Interviewer: A tryptophan sits on a strand in the middle of this site, flanked by helices bearing charged and greasy side chains. It belongs to a coactosin-like protein from Mytilus, possibly one domain of it.

The target sequence is: MEFTGFRKIAILDDQEAVTIAYKDVRDDHTDTKWLLLKYSAENKIVLHWTGSDCGKFFAKFTDKVRLFAFIRLDFEEKGPETIKRTKFVLLSWIGQDVANEKRQRVHGDRECIKSVIKDYDCELCLYEETGIDEKLILQKVEEAETK

The starting design, an 89-residue minibinder, is: YRNQEGDTPEARALRAELEALIARVDARGEEIGARVDAREGKEEEVQGDEELLPEVAVMRLRAKHLSLKEAIEIEKEALALLEEFLAEN

Modelled complex:
């Protein structure tokens, strides 16, 4: 791929912090279930918050923001015997009211995140959704697996 | 938190204190986040007091890799920052 020379791309600041948060989410021995990244400037993406509770986490995905998340999902598959599974999801969110020029940045900018968050089971890009909750995420993950 | 501190009565007491502080910081971070969301995210970029949550998140993340005593001090500092913000807003 040829370098164009003029397109600025976003950076992660602080990349070490994002790496540690990523490892915490993957670690079975921590309570960390999610990390959130957001733009802090035109060309900068930062670690915004981490946590274990899903309720307030999804409330942050509004119509006016661009967010990235790495999420640990623990769920059970029903059958003759209950089987527990863990899936890791890399999520990109663009609110419906985000301007076109900012929408267009996300595709390129999210690649800087992948330099740190390298192992995930599913990547979801939710660019036209009006809301998000755990049910929607699980549905999208299940759809990806059944195709 | 560091596994190398073992399972002594002192370590258990420190872990209990740390877990209580973590819960308080989480609650305050959630409270601030709800207030920020209610103010209407006019801009994506963090401005002024809205940069507090990222700063605290980094502090707490790094505390997870320190000793129990050091982590307790960091969580206390994080709590004070969040509570000061809530008292002003």

How are edits to the binder judged?

Designer: Structures and outcomes are all computed, not measured, with each edit's effect inferred from how a prediction model rates the interface. Every round is compared with the working design, the best so far.

Interviewer: What does D26E do, in the binder's first helix?

Designer: It leaves predicted binding about the same. D26 has no steady contact with the target, and the variant cannot be placed confidently, so there is little to interpret.

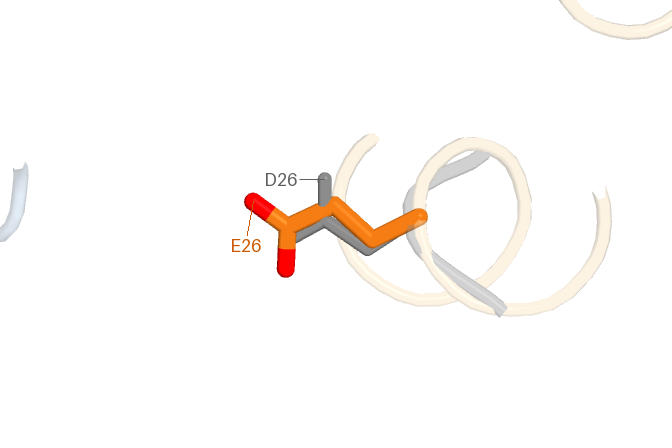
D26E laid onto the earlier pose, with no target residue close enough to draw; close-ups show old side chains gray, new ones orange and target residues blue. Here and below, any dashes link polar atoms that lie close in one sampled model; some don't hold up in repeat predictions, and the text doesn't count them.

Interviewer: And L53D, in the second helix?

Designer: That is predicted to weaken binding. Leucine rests against the target's H48 and W49, the tryptophan you mention. The variant's pose is uncertain, but covering those rings with a charge would plausibly be costly.

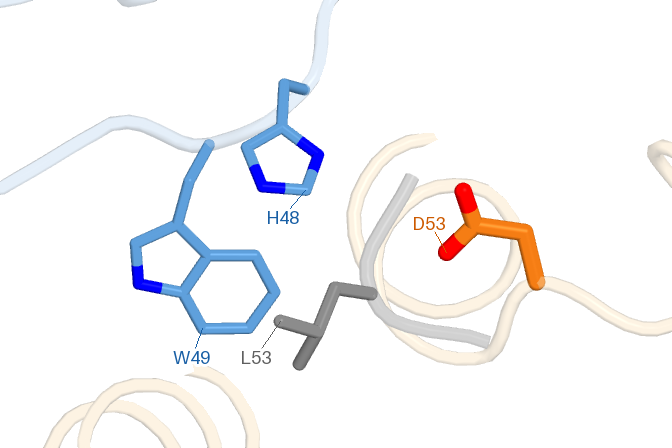
L53D laid onto the earlier pose, with target H48 and W49.

Interviewer: What about R60M, further along that helix?

Designer: It is predicted to boost binding and enters the working design. Arginine only grazes the target's W49, whereas methionine packs against it, and a flexible, nonpolar chain probably suits the ring better. The pose also shifts: binder K64 pairs with target D31 and binder H65 hydrogen-bonds to target D24, while binder E44 leaves target V65 and R66.

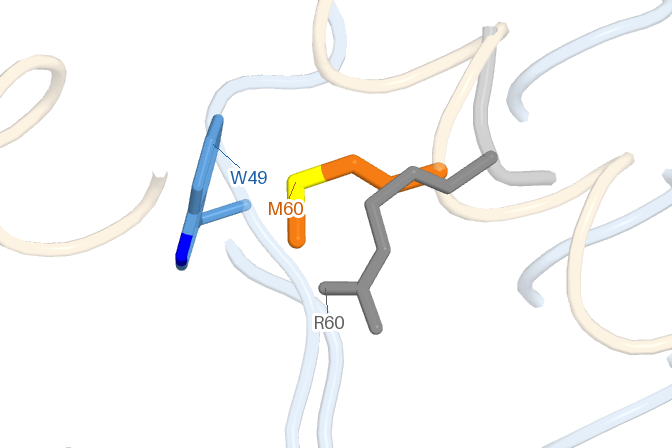
R60M with target W49.

Interviewer: How does E40K fare, in the loop between those helices?

Designer: By the score, it is about level. The glutamate's salt bridge to target R66 disappears, lysine finds no steady partner, and the pose moves. That bridge seems dispensable here, but the edit is not kept.

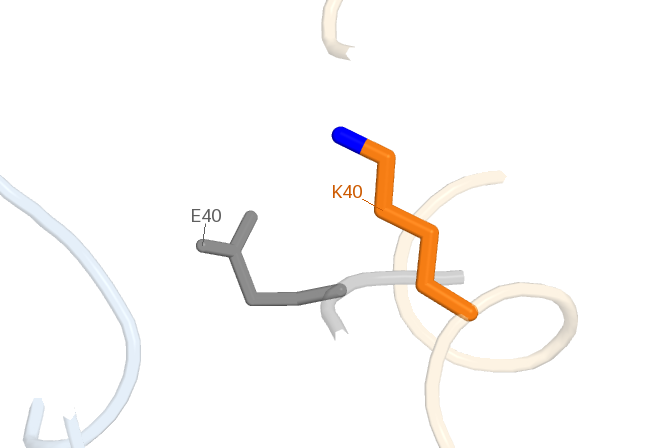
E40K with the old binder laid onto the new pose and no target residue close enough to draw.

Interviewer: What happens with G33S, in the first helix?

Designer: The edit is predicted to stabilize the complex, so it joins M60 in the working design. Glycine makes no lasting contact, while serine hydrogen-bonds to the target's H48 and K60. Binder D37 also regains a salt bridge to that lysine. A small hydroxyl appears to fit this polar spot.

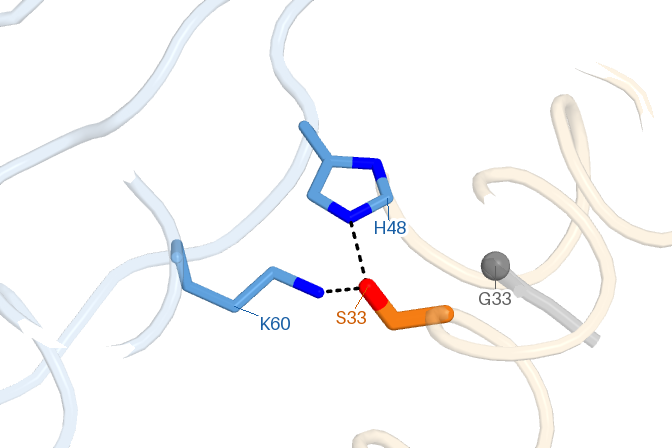
G33S with target H48 and K60.

Interviewer: And S33W at the same position?

Designer: It is inferior by the score. Tryptophan lies against the target's K38 and H48, but the serine's hydrogen bonds go, as does the bridge from binder D37 to target K60. The added bulk apparently fails to repay those polar links.

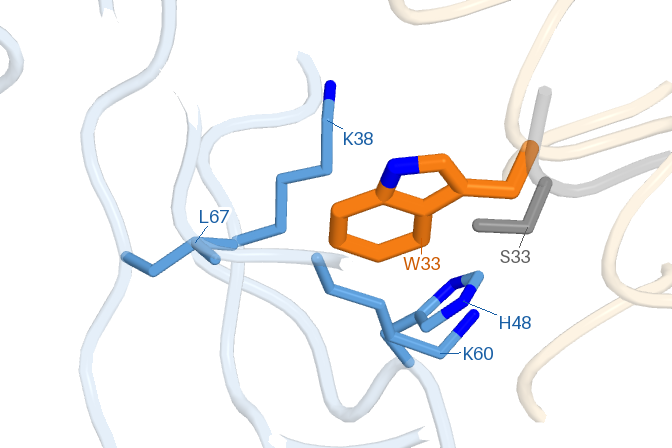
S33W with target K38, H48, K60 and L67.

Interviewer: What does V58L bring to the second helix?

Designer: Predicted binding hardly moves, and valine stays. Leucine keeps the contact with target A17 and reaches I20 too, but binder R62 loses its salt bridge to target E16. The gains and losses may cancel.

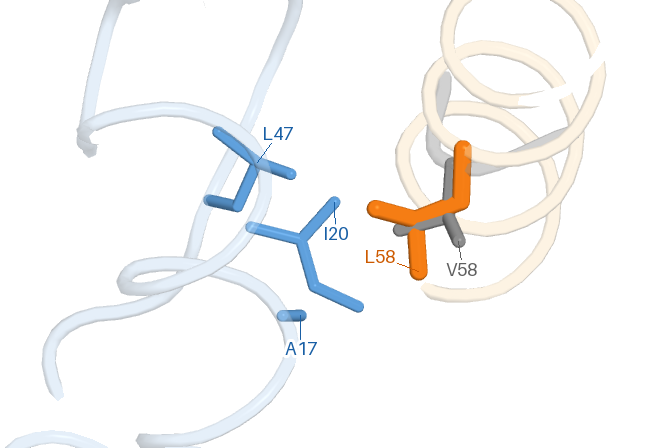
V58L with target A17, I20 and L47.

Interviewer: How about V25Y, in the first helix?

Designer: This is predicted to diminish binding. Valine just brushes the target's W49, and tyrosine makes no steady contact. Meanwhile, binder L53, V56 and A57 all lose their packing against W49, suggesting that the larger ring disturbs the fit around it.

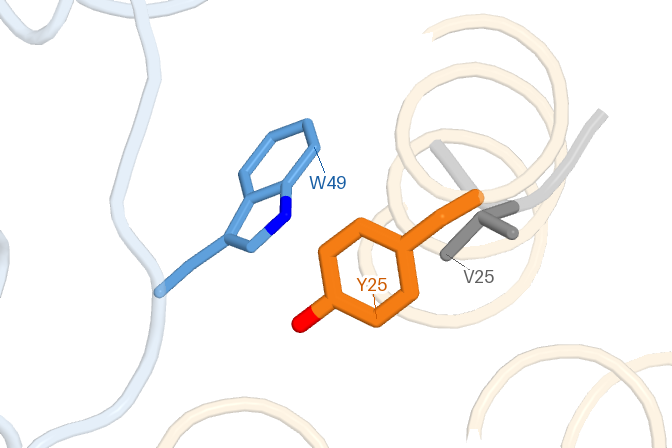
V25Y with target W49.

Interviewer: Back in the loop, what does E40I do?

Designer: It is predicted to destabilize the complex. In the current working design, the glutamate leans on target V65, while isoleucine only skims target K64. A branched, greasy side chain seems unable to take over that contact.

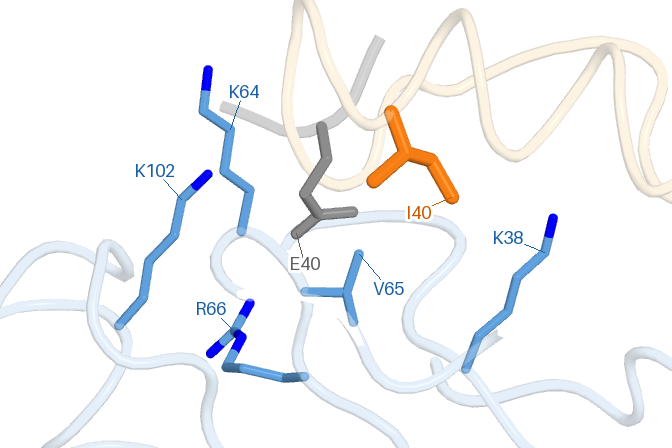
E40I with target K38, K64, V65, R66 and K102.

Interviewer: And D37N, in the first helix?

Designer: Binding is predicted to weaken. Aspartate forms salt bridges with the target's K38 and K60, and asparagine holds neither. The pose shifts, and binder S33 loses its hydrogen bonds. Since the two side chains are similar in size, the negative charge is probably what matters.

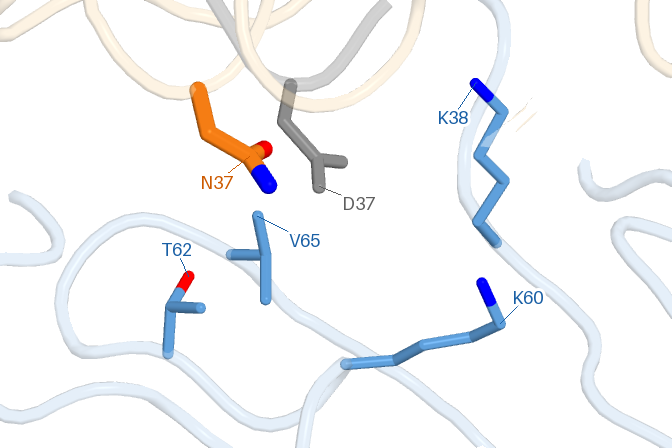
D37N with target K38, K60, T62 and V65.

Interviewer: What comes of L61N, in the second helix?

Designer: It is far inferior by the score. Leucine nestles against I20, A21 and D24 on a target helix. Asparagine touches A21 and L47 instead, in a shifted pose that also breaks binder S33's hydrogen bonds. A polar amide is likely a poor match for this largely nonpolar patch, despite new salt bridges elsewhere.

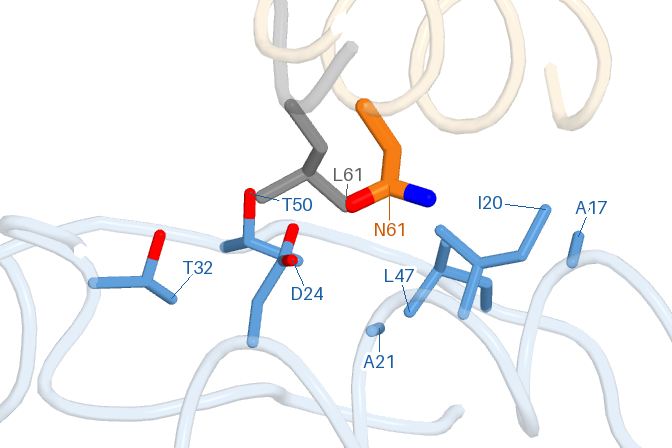
L61N with target A17, I20, A21, D24, T32, L47 and T50.

Interviewer: What about E40Y in the loop?

Designer: That edit is predicted to diminish binding. Tyrosine gives up the contact with target V65 and gains no steady replacement, while the binder shifts and its S33 loses its hydrogen bonds. Neither this ring nor isoleucine stands in for glutamate, although lysine is tolerated in the earlier background.

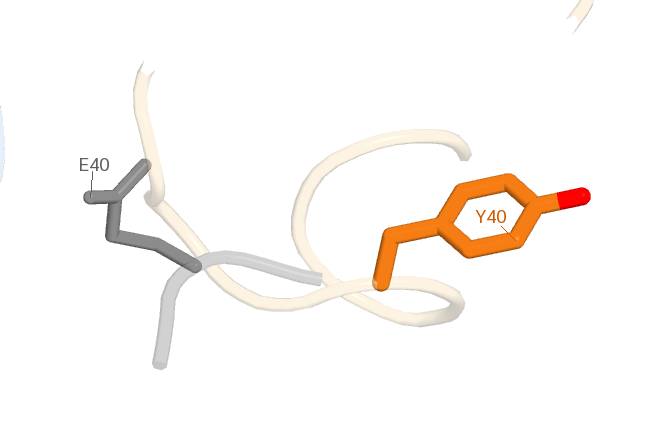
E40Y with the old binder laid onto the new pose and no target residue close enough to draw.

Interviewer: How does L61F compare?

Designer: It is predicted to destabilize the complex. Of leucine's partners on the target, phenylalanine keeps only I20. The pose moves, taking binder V56 and A57 off target W49. Together with the asparagine result, this suggests the position needs leucine's shape as well as its greasiness.

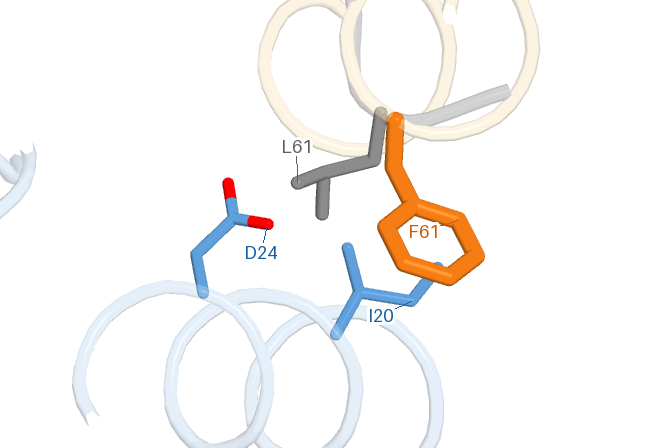
L61F with the old binder laid onto the new pose, showing target I20 and D24.

Interviewer: And L53Y?

Designer: Binding is predicted to weaken sharply. Leucine packs against target W49, whereas tyrosine settles on H48. In the altered pose, binder S33 loses its hydrogen bonds and binder D37 its bridge to target K60. With aspartate also inferior here, a moderately sized aliphatic side chain looks the best fit.

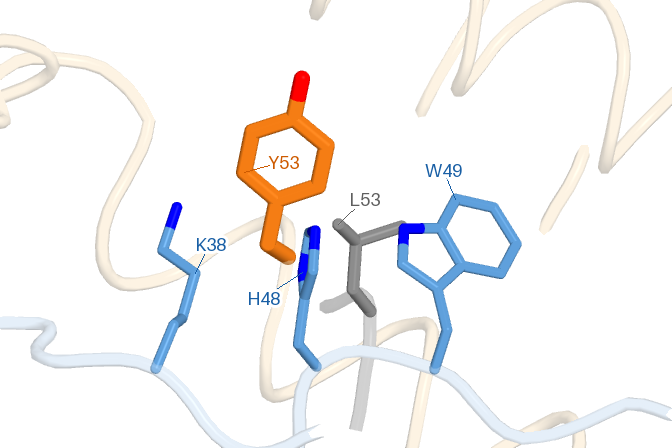
L53Y with target K38, H48 and W49.

Interviewer: What does E30A do in the first helix?

Designer: The score is essentially unchanged, and glutamate stays. Alanine drops the packing and salt bridge with target K56, and the pose shifts at the expense of binder S33's hydrogen bonds. New contacts from binder V25 and D26 to target W49 may compensate.

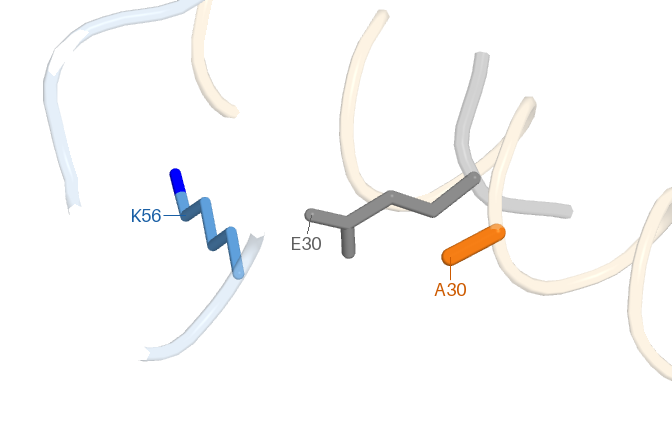
E30A with target K56.

Interviewer: How does E50L turn out, in the second helix?

Designer: It is predicted to strengthen binding greatly and becomes part of the working design. Glutamate scarcely reaches target S40, while leucine packs against it. Binder S33 and D37 gain packing on target H48 and V65, and binder E40 hydrogen-bonds to the backbone of target R66. Removing a charge may let the surfaces close together, though the contacts alone hardly explain so large a gain.

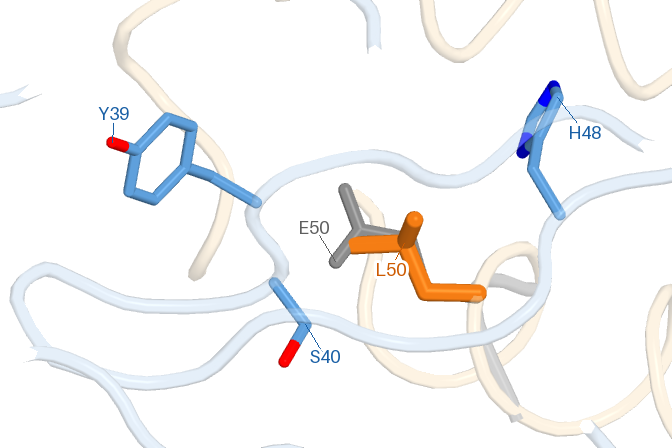
E50L with target Y39, S40 and H48.

Interviewer: And P54V, a turn further on?

Designer: It makes no clear difference to predicted binding, so proline remains. Proline sits against target L47, while valine touches D14, A17 and L47 only lightly. Binder S33 and L53 also lose packing on target H48, which may offset any benefit of removing a proline from a helix.

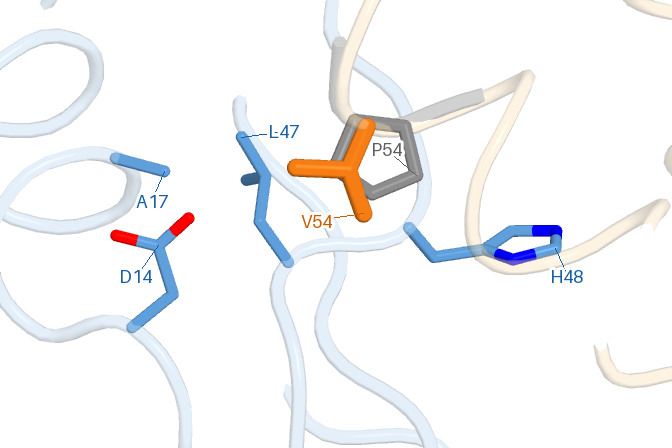
P54V with target D14, A17, L47 and H48.

Interviewer: What about E43Q, near the start of that helix?

Designer: It comes out inferior by the score. Glutamate packs against target S40, but glutamine merely brushes target K102, and binder Q47 loses its hydrogen bond to the S40 backbone. The charge may help position this end of the helix, although no salt bridge from E43 is predicted.

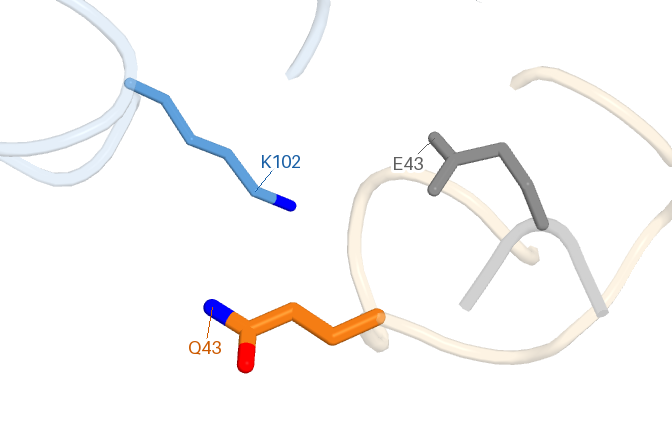
E43Q with the old binder laid onto the new pose, showing target K102.

Interviewer: Which design is best overall?

Designer: The one carrying R60M, G33S and E50L. It is far superior to the start by the score, and its predicted interface is confident.

Its sequence is: YRNQEGDTPEARALRAELEALIARVDARGEEISARVDAREGKEEEVQGDLELLPEVAVMMLRAKHLSLKEAIEIEKEALALLEEFLAEN

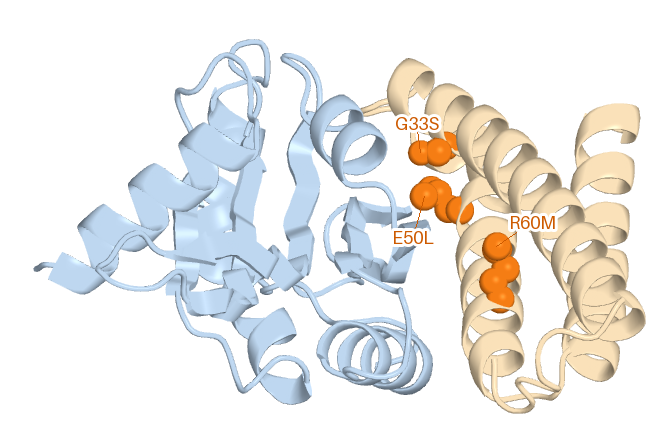
The whole final complex, with the target pale blue, the binder pale orange and side chains that differ from the start as orange spheres.

Interviewer: So what does this target want from a binder?

Designer: The predictions favor a nonpolar face on the second helix. Binder L53, V56, A57 and M60 surround target W49, L61 fits against target I20 and A21, and L50 covers target S40. Methionine at 60 and leucine at 50 both outperform charged residues.

Beside that face, they favor well-placed polar groups: a small hydroxyl at binder 33 for target H48 and K60, a negative charge at 37 for target K38 and K60, and glutamates at 40 and 43. Binder positions 30, 54 and 58 tolerate the replacements tried.

The things to avoid, by these predictions, are large aromatics at binder 25, 33, 40, 53 and 61, isoleucine at 40, aspartate at 53 or asparagine at 61, and turning the acids at 37 and 43 into amides.